The target is a DUF488 domain-containing protein from Pseudomonadota.

Target sequence: MKTSYFAKYKNGDGAISIATYPPRYLRGKIVSYPPLAPQFNFRIPYDEYVVKYQEQLSKLDPQKVWDDLHQLANGAEPVLLCYEAPPFDKVNFCHRFMAAEWLEKELGAKIIEWTPNTYQYKDWK

Starting antibody Fv, with the heavy and light chains each numbered sequentially: VH: EVQLVQSGAEVKKPGESLKISCKGSGYTSTVYRMHWVRQAPGQRLEWMGSINAEDLEPAYNQKFKDRFVFSLDTSVSTAYLQISSLKAEDTAVYYCARQRRAALAYWGQGTTVTVSS VL: DIQMTQSPSSVSASVGDRVTITCSASQGIGNDLNWYQQKPGKAPKLLIYHAKKLASGVPSRFSGSGSGTDFTLTISSLQPEDFATYYCQYYYISTSTFGGGTKLEIK

Computed backbone of the complex, before any changes:
Amino acid sequence: MKTSYFAKYKNGDGAISIATYPPRYLRGKIVSYPPLAPQFNFRIPYDEYVVKYQEQLSKLDPQKVWDDLHQLANGAEPVLLCYEAPPFDKVNFCHRFMAAEWLEKELGAKIIEWTPNTYQYKDWK
Amino acid sequence: EVQLVQSGAEVKKPGESLKISCKGSGYTSTVYRMHWVRQAPGQRLEWMGSINAEDLEPAYNQKFKDRFVFSLDTSVSTAYLQISSLKAEDTAVYYCARQRRAALAYWGQGTTVTVSS
Amino acid sequence: DIQMTQSPSSVSASVGDRVTITCSASQGIGNDLNWYQQKPGKAPKLLIYHAKKLASGVPSRFSGSGSGTDFTLTISSLQPEDFATYYCQYYYISTSTFGGGTKLEIK
Repeated sequence: MKTSYFAKYKNGDGAISIATYPPRYLRGKIVSYPPLAPQFNFRIPYDEYVVKYQEQLSKLDPQKVWDDLHQLANGAEPVLLCYEAPPFDKVNFCHRFMAAEWLEKELGAKIIEWTPNTYQYKDWK
Repeated sequence: EVQLVQSGAEVKKPGESLKISCKGSGYTSTVYRMHWVRQAPGQRLEWMGSINAEDLEPAYNQKFKDRFVFSLDTSVSTAYLQISSLKAEDTAVYYCARQRRAALAYWGQGTTVTVSS
Repeated sequence: DIQMTQSPSSVSASVGDRVTITCSASQGIGNDLNWYQQKPGKAPKLLIYHAKKLASGVPSRFSGSGSGTDFTLTISSLQPEDFATYYCQYYYISTSTFGGGTKLEIK
């Protein structure tokens, strides 16, 4: 499983939005997974955001989330998408890394941010 | 039902090597970590490290980065702990444990290793 | 490196007593703390995960509390089968540390 952001991941294979509101140009074209989208007012400072998002995640079954994401990806590797581009700090951050860390911790998964330089993976032409 | 069954007790001399097995059953998930935990006689539990079932990459506690090798054969759902150049202080019970929900939810029965001259 | 300090190292109590065991982390670990029970000659058994959540099949007399650096395991009414050593554990992705253990003896 991988993470990325909408502006970078343009292939669409396995793409799953975890944003509350995906980009308009992807409406009706991208699969969403609302349980991983923020279920709170997300225009708040980083430290408060982390606490609220961790509370949201604590109510989920990580194995069910993993299985749901793979079913939605329909045979492709799931790629979790939101808006923010790196580099990250307490002002510029994205819940996709919090979701990734949670899945790694809870399940022992290994999740990396997708980049074009890893494009030599299975998506080779 | 999840079960982890470990290989039997071993008596070894210093300088020898051994390989402990841990066979898992009763789970269908392909994503997990298998952990190894040591307990010397009368001592606390020591986390030795784990191996990721997805990519087979180990992570070691720095204390155990030498002489200890984790491996996993997913075709038979069996994890292995190999110890080389055995020392008397390696005398302990060795447990395998399977992670769930960021906790060691399932444990093998333990393998007693005695290293003496 | 996060260190886990348990206290007391041992405790004696009677059946029916309320027993409290503590665990302290050398730095903040949020809720990344688990509790295990180990009986002599047996593998550890998970009791509590995420600091406060009761594992499946564990009696409700066991409870966990705390967050950050200070954590507590409580047995509300001690039973004869609760004779064991109890361990806390910090767990984070691919690293972990156990506490020193607390031996519970029943009078």

Every structure and effect described here is predicted, and none rests on a binding measurement.

The first mutant puts arginine in place of heavy Ser29 and serine in place of heavy Ala102, and is predicted to diminish binding sharply. In the starting design, Ser29 hydrogen-bonds to target Gln63 and Ala102 rests against target Lys105. The mutant has no reliable bound pose, so either change could be responsible. The starting design remains the template, the sequence on which further changes are made.

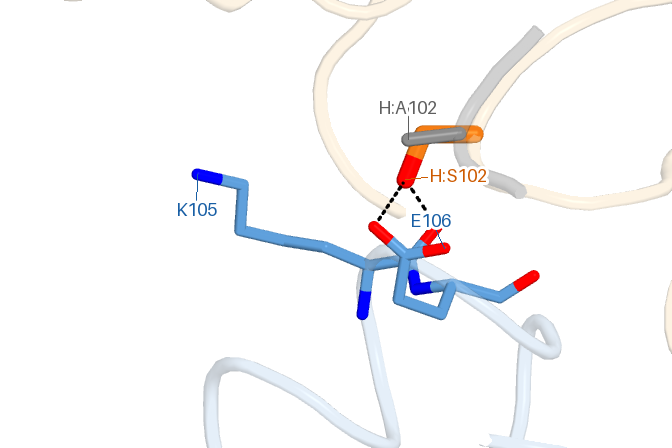
Serine in place of heavy Ala102 beside target Lys105 and Glu106, with the old side chain gray, the new one orange and target residues blue. Throughout, dashed lines are the polar contacts of just the one model drawn; the discussion ignores those that don't recur across predictions.

With isoleucine in place of both heavy Asp55 and light Asp32, the modelled interaction gets much weaker. These aspartates form salt bridges with target Lys110 and Lys105, respectively. The mutant's placement is uncertain, but isoleucine cannot balance a lysine's charge, so lost charge pairing is a likely cause.

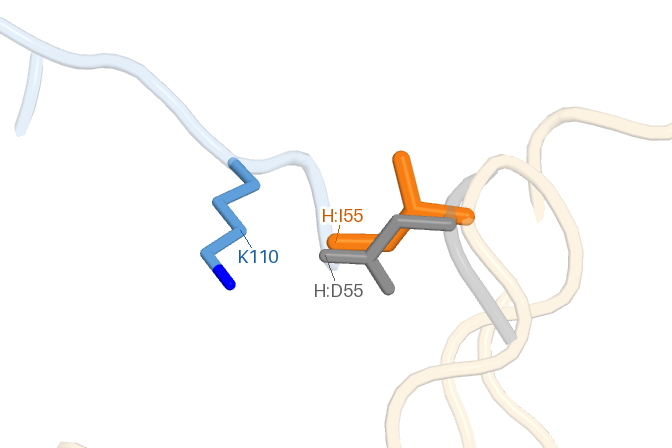
Isoleucine in place of heavy Asp55, overlaid on the template's pose near target Lys110.

Glutamine in place of heavy Asn52, together with asparagine in place of heavy Ala102, is predicted to impair binding severely. Asn52 hydrogen-bonds to the backbone of target Gly108 in the template. Both replacements are larger and might fit poorly, though there is no dependable model of their contacts.

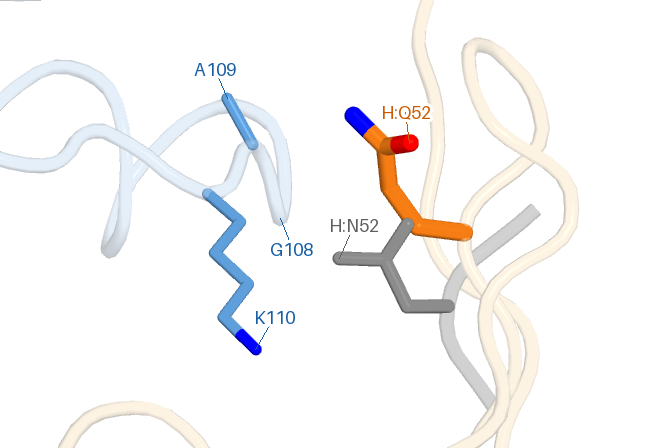
Glutamine in place of heavy Asn52, with target Gly108, Ala109 and Lys110.

Next come serine in place of heavy Tyr32 and tryptophan in place of light Tyr92. The modelled interaction gets weaker. Tyr32 only grazes target Leu107 and Gly108, whereas Tyr92 lies against target Glu101 and Lys105 and hydrogen-bonds to the glutamate. Tryptophan lacks tyrosine's hydroxyl and may disrupt that bond, but the mutant's pose is too uncertain to tell.

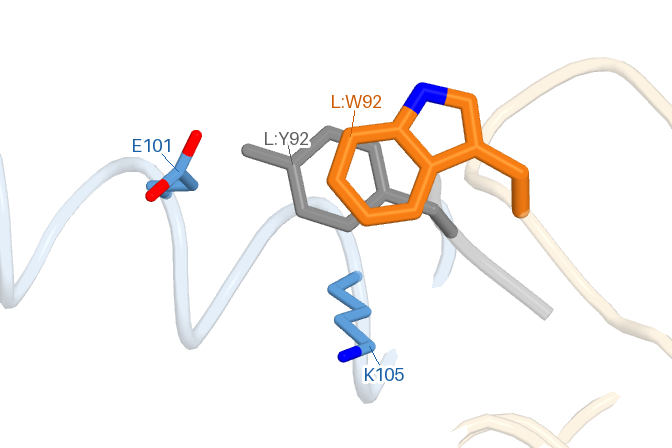
Tryptophan in place of light Tyr92, with target Glu101 and Lys105.

Glutamine in place of heavy Glu54, with asparagine in place of light Ser94, is predicted to boost binding. Gln54 keeps the hydrogen bond to the backbone of target Lys110 and adds packing against target Ala109. A neutral amide may suit this loop better than a carboxylate. Light position 94 makes no lasting target contact before or after, although an indirect contribution is possible. Both changes enter the template.

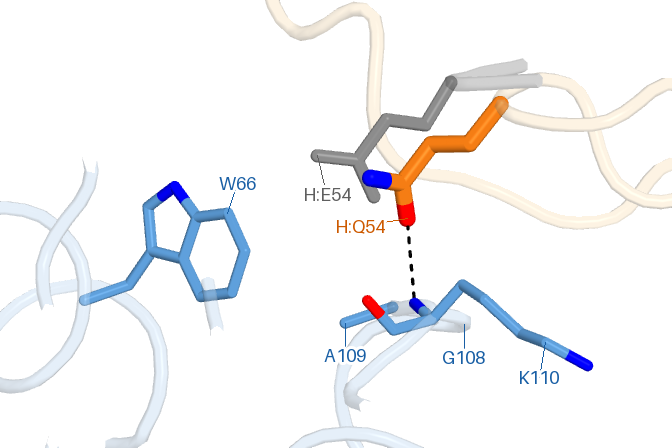
Glutamine in place of heavy Glu54, with target Trp66, Gly108, Ala109 and Lys110.

On this template, aspartate in place of heavy Asn52 and tryptophan in place of heavy Ala102 are predicted to diminish binding greatly. Ala102 now nestles against target Lys105 and Glu106, sharing a backbone hydrogen bond with the latter. No convincing pose emerges for the mutant. An indole ring may be too bulky here, and aspartate cannot donate a side-chain hydrogen bond to target Gly108 as asparagine can.

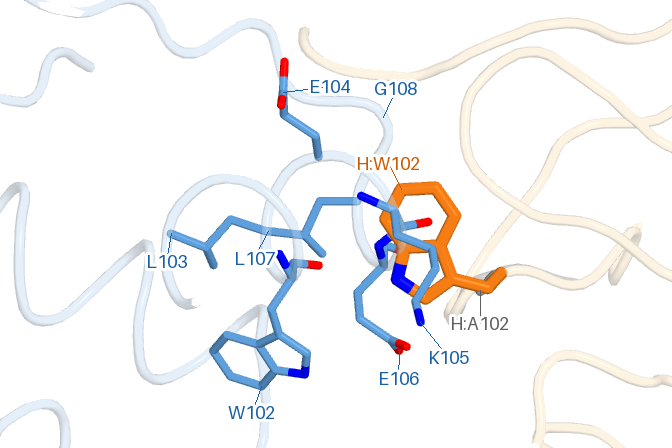
Tryptophan in place of heavy Ala102, overlaid on the template's pose beside target Trp102 through Gly108.

The modelled interaction for proline in place of heavy Arg101 and phenylalanine in place of light Tyr91 gets weaker. Arg101 touches target Pro62 and holds target Glu106 through a salt bridge and a backbone hydrogen bond. Proline, with neither a charge nor a backbone NH, merely brushes target Lys105 and Glu106, which plausibly explains the decline. Phe91 loses the tyrosine's faint contact with Lys105. Nearby, heavy Val31 stops packing against target Leu107, and heavy Gln99 trades its bond to the backbone of target Glu106 for one to Glu104.

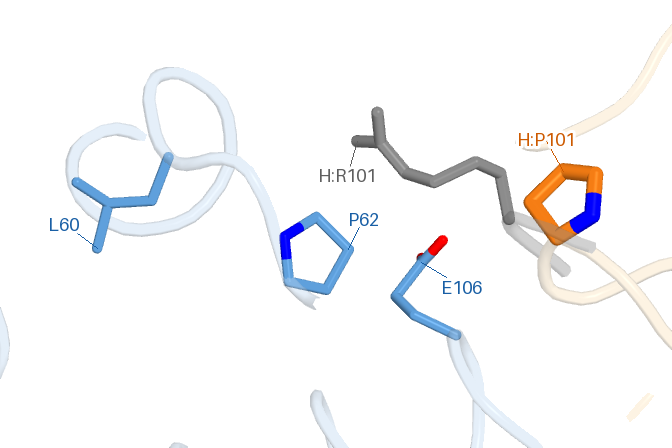
Proline in place of heavy Arg101, with target Leu60, Pro62 and Glu106.

Tryptophan in place of heavy Val31 and asparagine in place of heavy Arg33 leave predicted binding about the same. Valine fits against target Trp66, Leu107 and Ala109, while tryptophan engages only Trp66. Asn33 skims Leu107 and Gly108 where arginine leans on Gly108, and heavy Arg101 loses its salt bridge to target Glu106. The larger ring may compensate, but the contacts do not explain the even result. The template is unchanged.

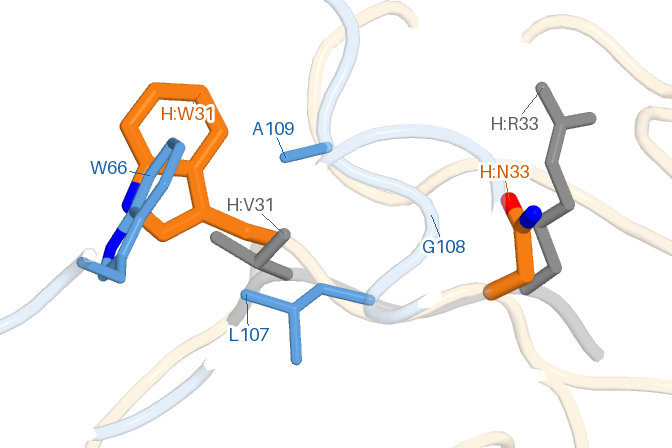
Tryptophan in place of heavy Val31 and asparagine in place of heavy Arg33, with target Trp66, Leu107, Gly108 and Ala109.

A mutant with glycine in place of heavy Ala102 and alanine in place of light Ile93 is predicted to impair binding badly. In the template, Ile93 covers Glu101, Glu104 and Lys105 on the target helix that Ala102 also meets. Both changes remove nonpolar surface, and glycine may loosen the loop, though no trustworthy pose is available to check this.

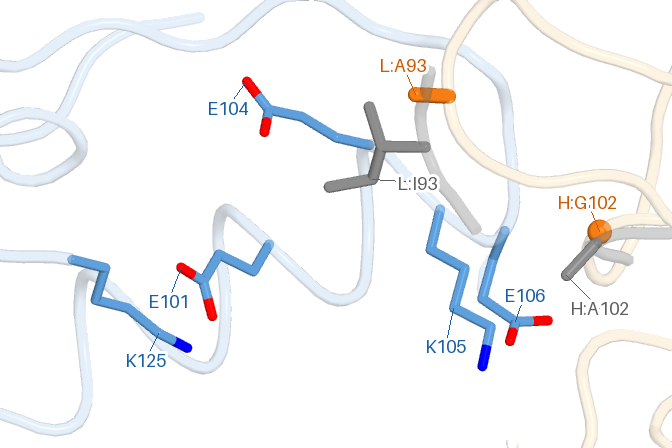
Glycine in place of heavy Ala102 and alanine in place of light Ile93, with target Glu101, Glu104, Lys105 and Glu106.

With aspartate in place of heavy Ala102 and asparagine in place of light His50, the modelled interaction becomes far weaker. Both original residues contact target Glu106, His50 through a hydrogen bond. The new contacts are unresolved, but aspartate could repel that glutamate, and the shorter asparagine might not reach it.

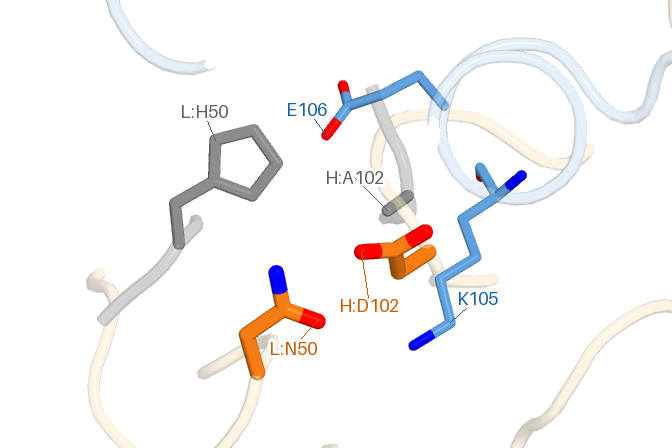
Aspartate in place of heavy Ala102 and asparagine in place of light His50, with target Lys105 and Glu106.

Histidine in place of heavy Arg33, paired with phenylalanine in place of light Asp32, is predicted to diminish binding steeply. Arg33 sits against target Gly108 and Asp32 pairs with target Lys105, while their replacements cannot be placed reliably. Since an earlier mutant gives up Arg33 at no clear cost, losing the aspartate's salt bridge seems the likelier cause.

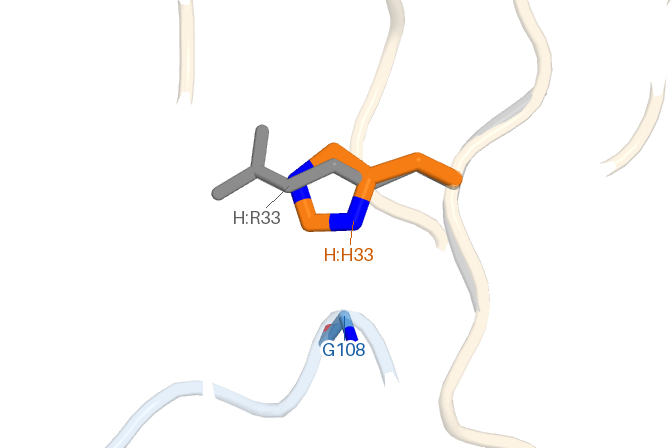
Histidine in place of heavy Arg33, overlaid on the template's pose near target Gly108.

Arginine in place of heavy Asn52 and lysine in place of heavy Arg101 are predicted to improve binding. Arg52 exchanges a hydrogen bond to the target backbone for packing along Gly108 and Lys110, despite approaching the positive charges of target Lys110 and Lys122. Lys101 keeps the backbone bond to target Glu106 but drops the salt bridge and the contact with Pro62.

Elsewhere, heavy Tyr32 gains a backbone hydrogen bond with target Leu107, light Tyr91 settles against target Lys105, and heavy Gln99 loses a bond to that lysine's backbone. A closer overall fit may outweigh the electrostatic costs, though neither change can be credited alone. This mutant becomes the template.

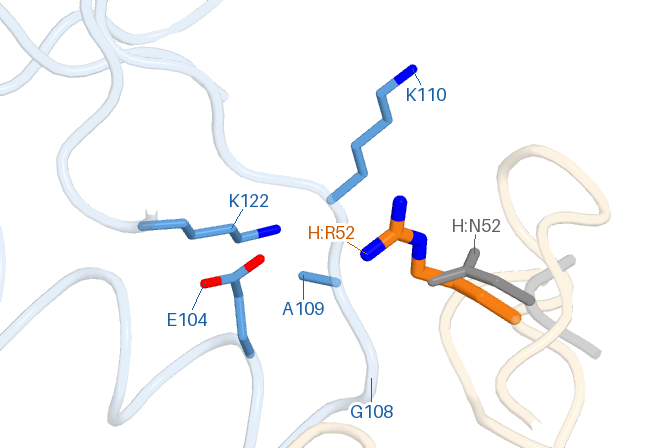
Arginine in place of heavy Asn52, with target Glu104, Gly108, Ala109, Lys110 and Lys122.

Putting leucine in place of heavy Gln54 and proline in place of heavy Asp55 makes the modelled interaction much weaker. Both template residues lie against target Lys110, with Gln54 bonding to its backbone and Asp55 pairing with its charge. The mutant lacks a well-defined pose, possibly because nonpolar side chains can form neither bond and proline may reshape the loop.

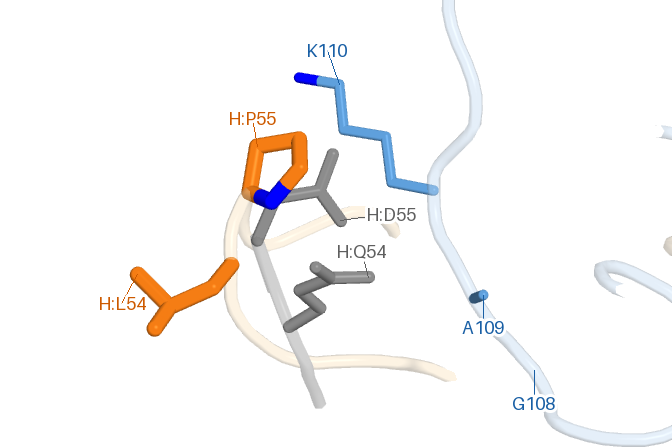
Leucine in place of heavy Gln54 and proline in place of heavy Asp55, overlaid on the template's pose near target Gly108, Ala109 and Lys110.

With glycine in place of heavy Ala105 and phenylalanine in place of light Leu33, the modelled interaction gets stronger. Neither position touches the target consistently before or after, so the effect is probably indirect, perhaps through loop positioning. Heavy Gln99 regains its bond to the backbone of target Lys105, the backbone of heavy Ala102 gains one to target Glu106, and heavy Arg52 is no longer close to target Lys122. Meanwhile, heavy Gln54 and light Tyr91 lose their packing against target Lys110 and Lys105, respectively. Both changes are kept.

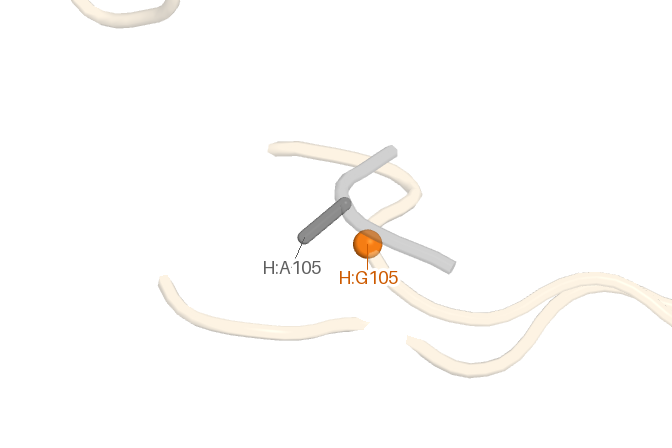
Glycine in place of heavy Ala105, with no target residue near enough to draw.

This last mutant is the best design overall, with a confidently modelled interface and predicted binding far stronger than at the start. It carries heavy Arg52, Gln54, Lys101 and Gly105, along with light Phe33 and Asn94.

Final sequence: VH: EVQLVQSGAEVKKPGESLKISCKGSGYTSTVYRMHWVRQAPGQRLEWMGSIRAQDLEPAYNQKFKDRFVFSLDTSVSTAYLQISSLKAEDTAVYYCARQRKAALGYWGQGTTVTVSS VL: DIQMTQSPSSVSASVGDRVTITCSASQGIGNDFNWYQQKPGKAPKLLIYHAKKLASGVPSRFSGSGSGTDFTLTISSLQPEDFATYYCQYYYINTSTFGGGTKLEIK

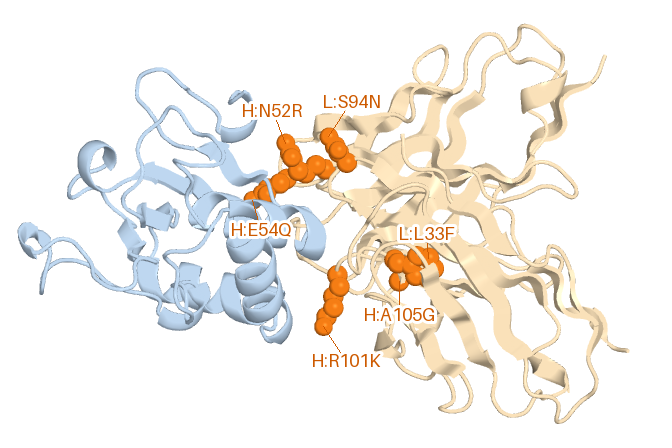
The final complex, with the target pale blue, the binder pale orange and side chains that differ from the start as orange spheres.

For this target, the predictions favor a binder that grips the helix end and adjoining residues from Glu101 to Lys110. Acidic side chains at light 32 and heavy 55 meet target Lys105 and Lys110, while glutamines at heavy 54 and 99 hydrogen-bond to the target backbone. Light Tyr92 and His50 offer hydrogen bonds to target Glu101 and Glu106. Nonpolar packing comes from light Ile93 on the helix and heavy Val31 against target Trp66, Leu107 and Ala109, and the long heavy Arg52 lies along Lys110. At heavy 101, an ordinary backbone appears to matter more than a salt bridge.

The predictions also favor keeping alanine at heavy 102, since every mutant that replaces it, whether with something smaller, larger or charged, fares far worse. They argue against nonpolar replacements for the lysine-facing aspartates and against proline at heavy 55 or 101. Because every change comes paired with another, these preferences for individual positions remain inferences.